# Interface mutations in a minibinder designed against diflavin flavoprotein A 1

The target is diflavin flavoprotein A 1 from Planctomycetota, and the sequence used here may represent a single domain of the protein. The site combines the exposed face of a helix, an adjoining hydrophobic patch formed by strand and loop residues, and a rim of charged loops.

Target sequence: MSDGNGTFRDAIAAVLGRTPSGLYILVAGDGDGEQTGMLASWVQQASFDPPAVTVAVNKSRYLNDWLGKSPQVVLNLLGESQKQFLGHFGRGFEPGEAAFDGIATTQATNGLPALTDALGYLEGNVTGQVDAGDHMVYVVEITAAGHGEALSSERPWVHIRKNGFSY

Starting design, an 83-residue minibinder: GSSSSEFDYYWERLLDLARRAVAAEERGDLEEARRLLREMKEVARKIGQFERSDISLAAYLASMDEEDHYEEKMDLARELAKQ

Here is the predicted structure of the unmutated complex.
Amino acid sequence: MSDGNGTFRDAIAAVLGRTPSGLYILVAGDGDGEQTGMLASWVQQASFDPPAVTVAVNKSRYLNDWLGKSPQVVLNLLGESQKQFLGHFGRGFEPGEAAFDGIATTQATNGLPALTDALGYLEGNVTGQVDAGDHMVYVVEITAAGHGEALSSERPWVHIRKNGFSY
Amino acid sequence: GSSSSEFDYYWERLLDLARRAVAAEERGDLEEARRLLREMKEVARKIGQFERSDISLAAYLASMDEEDHYEEKMDLARELAKQ
């Protein structure tokens, strides 16, 4: 009994699609005054000491070049009700576009914008990376955090798909 | 560039569809509202082909392809209509 590559990928896609992830806005700068924000869901806690997460980013994104030049990031955790951030950041932004127009922000201690309305945010630095294939996986050591008002009261956004080979 | 101009065309088209879907719902024309939400999904798919983000509006809408997610899609339309 063989169905070749199609059955293999279908089985994997079904399981990966049901593997839940959060939803975040990943904020980064180019080290030269440009800043942007991108929706990301592949953020996972990786260490208690130092506190650290992994963040996977598609290799085709210019953000990979930016992270190579400037390691500071902010990760903004989104709540299940916050479709305004999906509406705003879901378009995607090219370098030079004003990613934060109309978005309430505060300045994180590392100088990057953090979203005031997020459930909370983490500040960190990329300290390493692993080539996973079509994504680069960054290790981010966390250096500070901010709490939003709804951190403990609103459920975080849980992203689940039917097909794990797509976002 | 021409790709930036083409992106702006589809983006403005998406916003127009969202506003019209909200208006259709407000007047009770739910068949028209659903039609406009389907058109929004197709325009979002075209926007997604510009590959500006990992997760995008196209990816979000595609995650609901096999189920009727009217309220979720309309909530997104309401947020887009504010822009």
């Amino acid at each position: 009994m063989s169905d070749g590559n199609g059955t293999f990928r279908d089985a994997i896609a079904a399981v990966l699609g049901r593997t839940p992830s959060g939803l975040y806005i990943l904020v980064a700068g180019d080290g030269d005054g440009e800043q942007t924000g991108m929706l990301a869901s592949w953020v996972q806690q990786a260490s208690f000491d130092p506190p650290a997460v992994t963040v996977a980013v598609n290799k085709s994104r210019y953000l990979n070049d930016w992270l190579g030049k400037s390691p500071q990031v902010v990760l903004n955790l989104l709540g299940e009700s916050q479709k305004q951030f999906l509406g705003h950041f879901g378009r995607g932004f090219e370098p030079g576009e004003a990613a934060f127009d109309g978005i309430a922000t505060t300045q994180a201690t590392n100088g990057l914008p953090a979203l005031t309305d997020a459930l909370g945010y983490l500040e960190g630095n990329v300290t390493g990376q692993v080539d996973a294939g079509d994504h680069m996986v960054y290790v981010v050591e966390i250096t500070a955090a901010g709490h939003g008002e709804a951190l403990s009261s609103e459920r975080p956004w849980v992203h689940i798909r039917k097909n794990g080979f797509s976002y | 560039g021409s790709s930036s101009s083409e992106f702006d065309y589809y983006w403005e088209r998406l916003l127009d569809l969202a506003r019209r879907a909200v208006a259709a719902e407000e007047r009770g024309d739910l068949e028209e509202a659903r039609r406009l939400l389907r058109e929004m999904k197709e325009v979002a798919r075209k926007i997604g082909q510009f590959e500006r983000s990992d997760i995008s509006l196209a990816a979000y809408l595609a995650s609901m392809d096999e189920e009727d997610h009217y309220e979720e899609k309309m909530d997104l339309a309401r947020e887009l209509a504010k822009q």

Every structure and every effect on binding described here is computed rather than measured. Each mutant is made from the running best and compared with it.

In the starting model, binder Leu57, Tyr60, Leu76 and Leu80 cover Leu86, Gly87 and Gly90 of the target helix, while binder Phe7 and Trp11 lie against target Arg91. A binder loop running from Glu51 to Ser56 reaches across the neighbouring surface. Its Arg52 pairs with target Glu94 and Glu97, its Asp54 pairs with target Arg61, and its Ile55 rests among target Leu23, Leu39, Ser41 and Tyr167.

## Tyrosine in place of Leu57

Tyrosine in place of binder Leu57 is predicted to impair binding severely. The leucine, in the binder's third helix, lies against target Leu86 and Gly90 and shares a main-chain hydrogen bond with Gly90. The mutant cannot be placed reliably on the target, so its contacts are unknown. Where two backbones approach this closely, there is probably too little room for a long, rigid aromatic side chain. The starting design remains the running best.

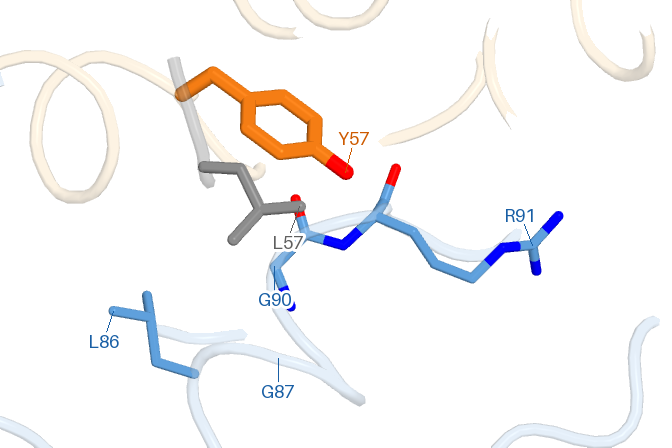
Tyrosine (orange) in place of binder Leu57 (gray), with the mutant laid onto the earlier design's pose and target Leu86, Gly87, Gly90 and Arg91 in blue. In every panel, a dashed line is a polar contact in that particular model; the discussion ignores those that don't recur across predictions.

## Leucine in place of Gln83

With leucine in place of binder Gln83, the ranking is essentially unchanged. This C-terminal glutamine hydrogen-bonds to the backbone of target Gly87, which the nonpolar leucine only grazes. Elsewhere, binder Ile55 exchanges contact with target Ser41 for contact with His159, and binder Asp65 gains a salt bridge to target Lys162. Either the terminal hydrogen bond contributes little or these shifts offset its loss. The mutation is not kept.

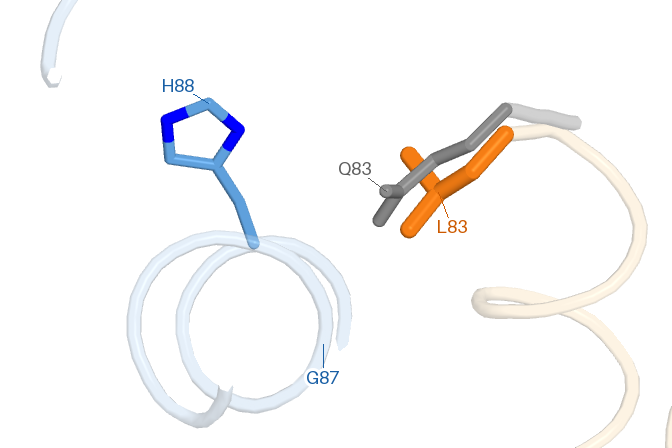
Leucine in place of binder Gln83, shown with target Gly87 and His88.

## Proline in place of Ser53

The mutant with proline in place of binder Ser53 ranks lower. The serine sits in the interface loop and uses its backbone to hydrogen-bond with target Arg61, whereas the mutant yields no dependable model of the complex. Proline lacks an amide hydrogen and restricts backbone rotation, so it may be incompatible with the shape this loop takes against the target. Ser53 stays.

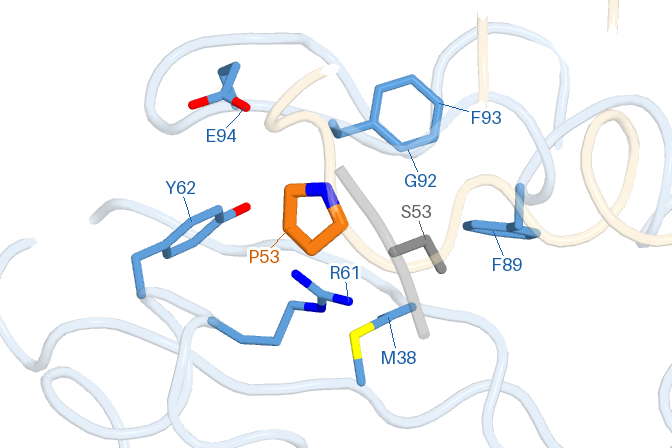
Proline in place of binder Ser53, overlaid on the earlier design's pose, with target residues including Met38, Arg61, Phe89 and Gly92.

## Tyrosine in place of Glu79

Placing tyrosine at binder Glu79 is predicted to impair binding. The glutamate projects from the fourth helix against target Lys83 and Gln84. How the tyrosine mutant sits on the target is uncertain. A flexible acidic side chain plausibly suits this polar, lysine-bearing edge better than a bulky neutral ring, although the glutamate makes no salt bridge in the model. The starting design is retained.

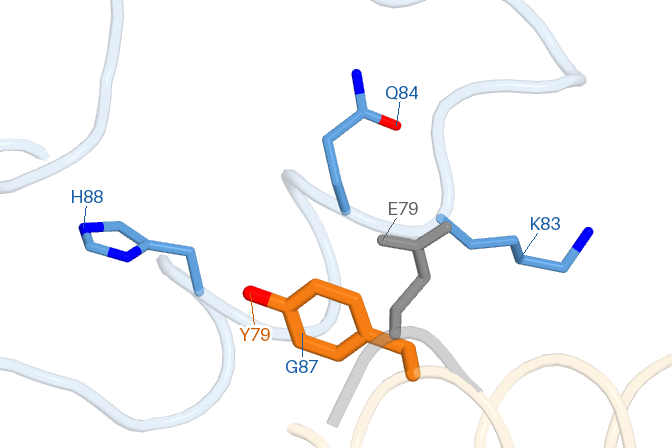
Tyrosine in place of binder Glu79, beside target Lys83, Gln84, Gly87 and His88.

## Isoleucine in place of Leu57

Isoleucine in place of binder Leu57 is predicted to improve binding. Like the leucine, it contacts target Leu86 and Gly90 and keeps the main-chain hydrogen bond to Gly90. The differences appear in the preceding binder loop, where Arg52 gains a hydrogen bond to the backbone of target Gly92 and Asp54 gains one to target Tyr167.

Isoleucine has the same volume as leucine but branches nearer the backbone. It may therefore seat the helix and loop more favorably without the bulk that tyrosine brings. This mutant becomes the running best.

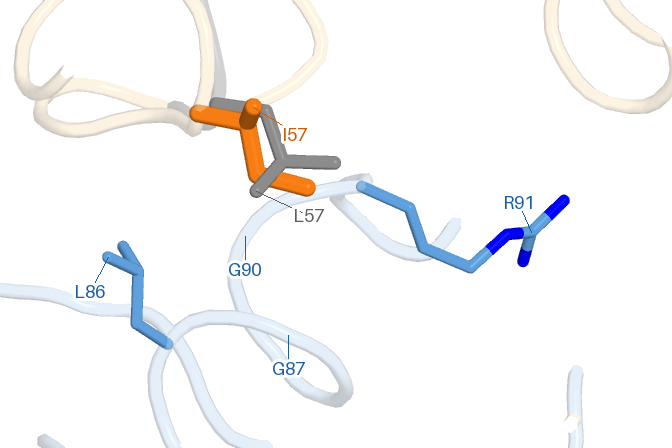
Isoleucine in place of binder Leu57, with target Leu86, Gly87, Gly90 and Arg91.

## Glycine in place of Ser56

Glycine in place of binder Ser56 ranks lower than the Ile57 design. The serine, at the end of the interface loop, only brushes target Leu86 and Gly90, and glycine keeps just the faint contact with Leu86. Binder Glu51 loses its backbone hydrogen bond to target Arg61, and binder Asp54 and Leu80 lose their packing against target Asn58 and Gly87, respectively. A new salt bridge between binder Asp8 and target Arg91 does not compensate. These scattered changes suggest that glycine's flexibility loosens the junction between loop and helix. The serine is kept.

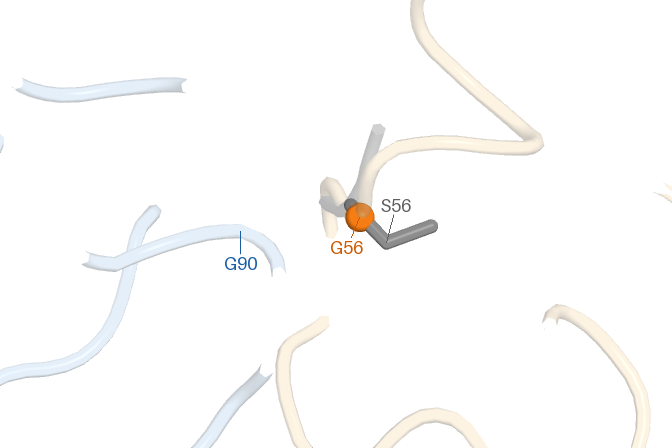
Glycine in place of binder Ser56, shown with target Gly90.

## Aspartate in place of Ser63

With aspartate in place of binder Ser63, the design ranks higher. The serine, in the loop after the third helix, makes only glancing contact with target His159, Ile160 and Lys162. Aspartate lies against target Arg161 and Lys162 and hydrogen-bonds to the Lys162 backbone, although binder Asp54 loses its packing against target Asn58. The gain probably reflects the new hydrogen bond and the placement of a negative charge beside a basic stretch of the target. Asp63 joins Ile57 in the running best.

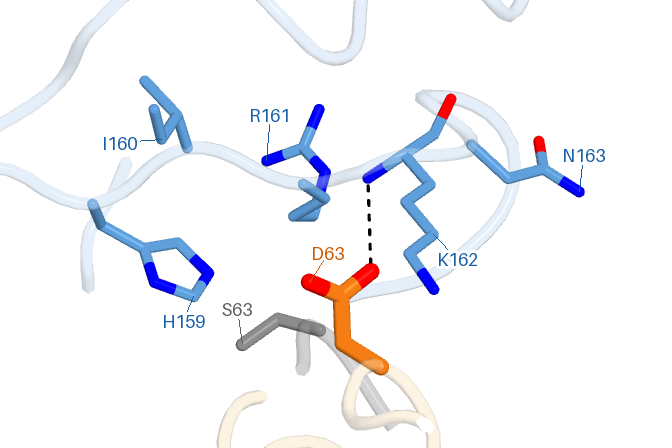
Aspartate in place of binder Ser63, alongside target His159, Ile160, Arg161, Lys162 and Asn163.

## Glycine in place of Ser56, with Asp63 present

On this background, glycine in place of binder Ser56 is predicted to impair binding greatly. The serine's light contacts with target Leu86 and Gly90 give way to no persistent contact at all. Binder Arg52 loses its packing against target Gly92 and its salt bridge to Glu97, and it takes over from binder Glu51 in making a backbone hydrogen bond to target Arg61. Binder Glu51 and Trp11 pick up contacts with target Ser60 and Gly90, respectively.

Both glycine mutants thus rearrange the loop's contacts, which suggests that Ser56 matters mainly for conformation. The running best is unchanged.

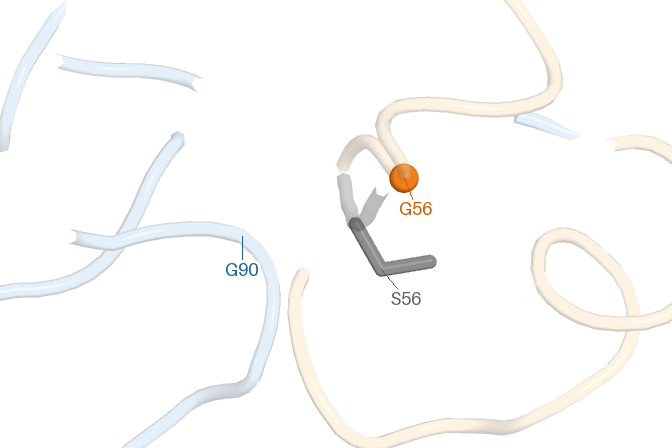
Glycine in place of binder Ser56, with target Gly90 drawn.

## Phenylalanine in place of Trp11

The mutant carrying phenylalanine in place of binder Trp11 ranks far lower. Either ring extends from the first helix to lie against target Arg91, and the only contact lost is between binder Ile55 and target Tyr167. The contacts do not explain so large an effect. The larger indole may offer arginine a better cation–π surface, or may help support the binder's own fold. Trp11 is retained.

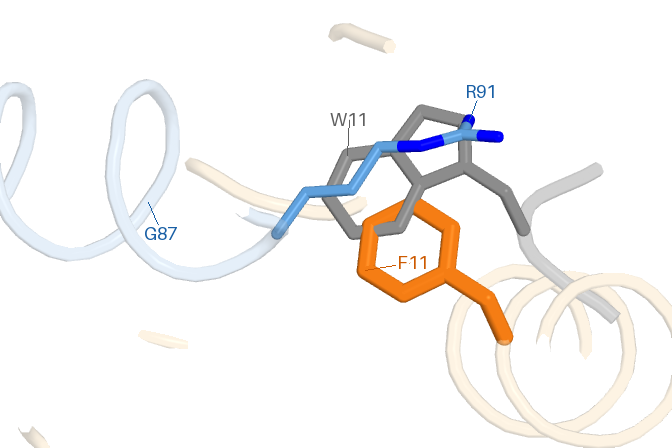
Phenylalanine in place of binder Trp11, with target Gly87 and Arg91.

## Glutamate in place of Leu76

Glutamate in place of binder Leu76 is predicted to impair binding sharply. The leucine, on the fourth helix, joins binder Ile57 and Tyr60 around target Leu86. With glutamate, no well-defined bound arrangement emerges. A carboxylate is costly to remove from water, and putting one in this hydrophobic cluster probably disrupts it. The mutation is discarded.

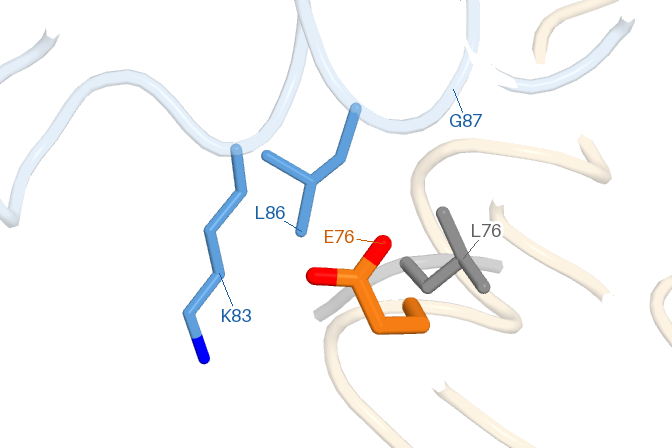
Glutamate in place of binder Leu76, shown with target Lys83, Leu86 and Gly87.

## Leucine in place of Ser53 and phenylalanine in place of Ile55

Together, leucine in place of binder Ser53 and phenylalanine in place of binder Ile55 rank lower. Leu53 touches target Gly90 but lacks the serine's backbone hydrogen bond to target Arg61, which binder Arg52 now engages. Phe55 keeps contact with target Leu23, Leu39 and His159 and reaches Leu86, but gives up Ala40, Ser41 and Tyr167.

Binder Ile57 also loses its main-chain bond to target Gly90, and binder Arg52 and Leu80 no longer rest against target Gly92 and Gly87, respectively. Binder Trp11 gains contact with target Gly90, as does binder Gln83 with target Gly87. The larger side chains appear to shift the loop, though the effect cannot be assigned to either mutation alone. Neither is carried forward.

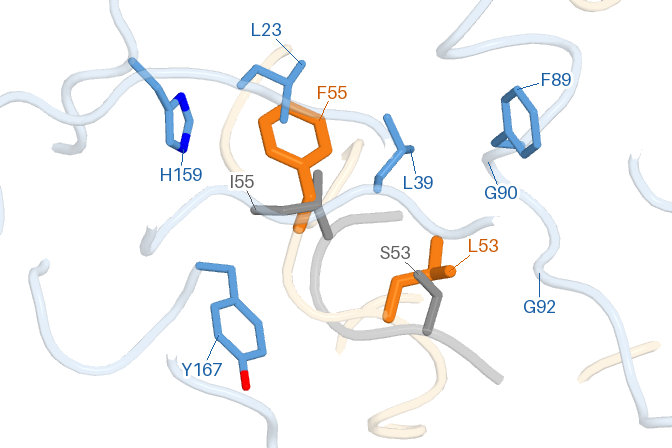
Leucine in place of binder Ser53 and phenylalanine in place of binder Ile55, with target residues including Leu23, Leu39, Gly90, His159 and Tyr167.

## Proline in place of Ser53 and serine in place of Asp63

Proline in place of binder Ser53, combined with serine in place of binder Asp63, is predicted to impair binding severely. In the running best, Ser53 hydrogen-bonds to target Arg61 while Asp63 engages target Arg161 and Lys162. The double mutant has no trustworthy placement on the target. Proline at 53 and serine at 63 each rank below the current residue in earlier single comparisons, so both plausibly contribute. The running best keeps Ser53 and Asp63.

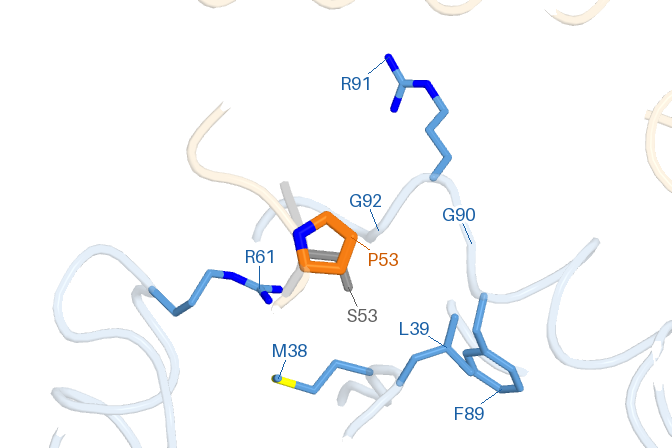
Proline in place of binder Ser53, with target residues including Met38, Leu39, Arg61 and Gly90.

## Tyrosine in place of Arg52 and proline in place of Ser53

With tyrosine in place of binder Arg52 and proline in place of binder Ser53, the design ranks far lower. Despite lying near the like charge of target Arg91, the arginine rests on target Gly92 and Glu94 and forms salt bridges with Glu94 and Glu97. The mutant's position is too uncertain for contacts to be assigned. Tyrosine cannot form those salt bridges, and proline may again distort the backbone that meets target Arg61, but the tyrosine's own effect is not isolated. Both mutations are dropped.

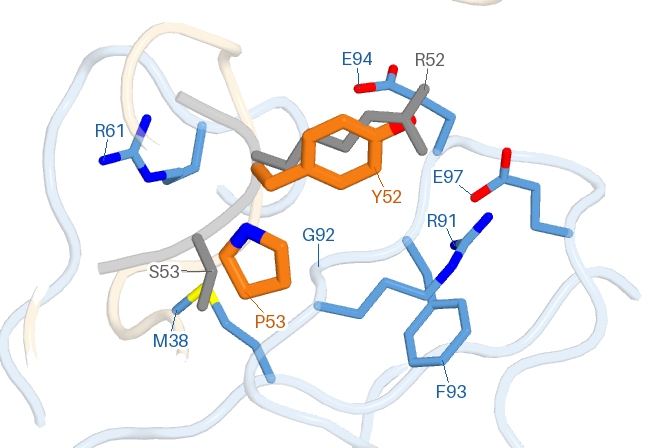
Tyrosine in place of binder Arg52 and proline in place of binder Ser53, overlaid on the earlier design's pose, with target residues including Arg61, Arg91, Glu94 and Glu97.

## Tyrosine in place of Glu79, with Ile57 and Asp63 present

Introduced into the running best, tyrosine in place of binder Glu79 is predicted to impair binding greatly. The ring keeps the glutamate's contact with target Gln84, but leaves Lys83 for Gly87 and His88. Binder Tyr60, Leu76 and Leu80 lose their contacts with target Lys83, Leu86 and Gly87, respectively. The ring may prop the fourth helix away from the target, an interpretation that also fits the earlier result for this mutation. Glu79 stays.

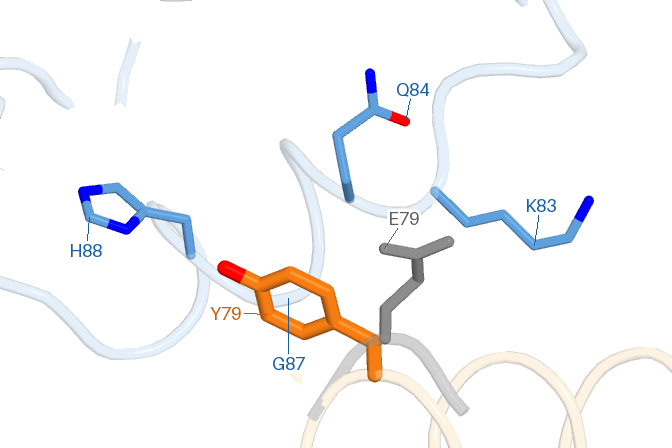
Tyrosine in place of binder Glu79, shown with target Lys83, Gln84, Gly87 and His88.

## Leucine in place of Met64 and isoleucine in place of Lys73

Leucine in place of binder Met64, together with isoleucine in place of binder Lys73, ranks higher. Position 64 lies in a loop and position 73 in the fourth helix, and neither makes lasting contact with the target before or after mutation. Elsewhere, binder Ser53 gains a hydrogen bond to the backbone of target Leu39, while binder Asp65 loses a salt bridge to target Lys162. The benefit is probably indirect, perhaps arising from packing within the binder, and cannot be credited to either mutation separately. Both are carried forward.

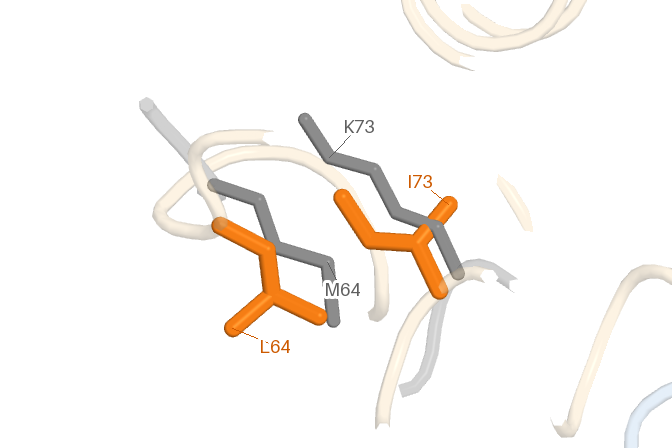
Leucine in place of binder Met64 and isoleucine in place of binder Lys73, with no target residue near enough to be drawn.

## The resulting design and the target's preferences

The best design overall carries Ile57, Asp63, Leu64 and Ile73. It ranks far higher than the starting design, and its interface is predicted with confidence.

Final sequence: GSSSSEFDYYWERLLDLARRAVAAEERGDLEEARRLLREMKEVARKIGQFERSDISIAAYLADLDEEDHYEEIMDLARELAKQ

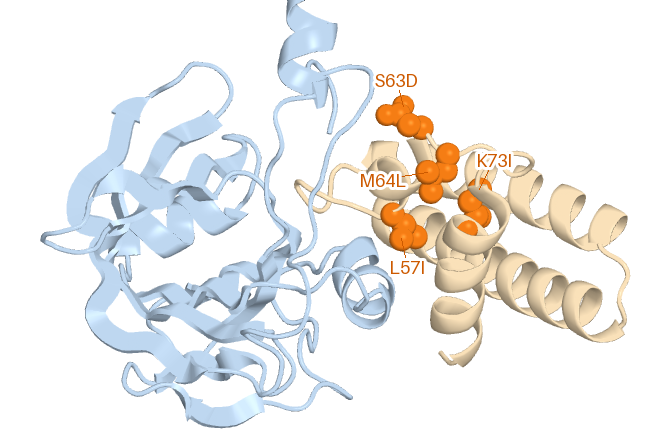
The whole final complex, with the target in pale blue, the binder in pale orange and the side chains that differ from the start as orange spheres.

The predictions favor a close hydrophobic fit over target Leu86, Gly87 and Gly90, supplied by binder Ile57, Tyr60, Leu76 and Leu80. Position 57 does best with a compact, β-branched side chain, and position 76 with a nonpolar one. On the flanks, tryptophan is preferred to phenylalanine at binder position 11 against target Arg91, and glutamate to tyrosine at binder position 79.

They also favor an interface loop that keeps its shape and matches the charges of the rim. Binder Arg52 meets target Glu94 and Glu97, binder Asp54 meets target Arg61, and binder Ile55 covers the hydrophobic patch, with serines retained at 53 and 56. Aspartate at binder position 63 adds a hold beside target Arg161 and Lys162, and the aliphatic pair at binder positions 64 and 73 appears to help from outside the interface.

The predictions disfavor tyrosine at binder position 57 or 79, a negative charge at 76, proline at 53, glycine at 56, and enlarging 53 and 55 together.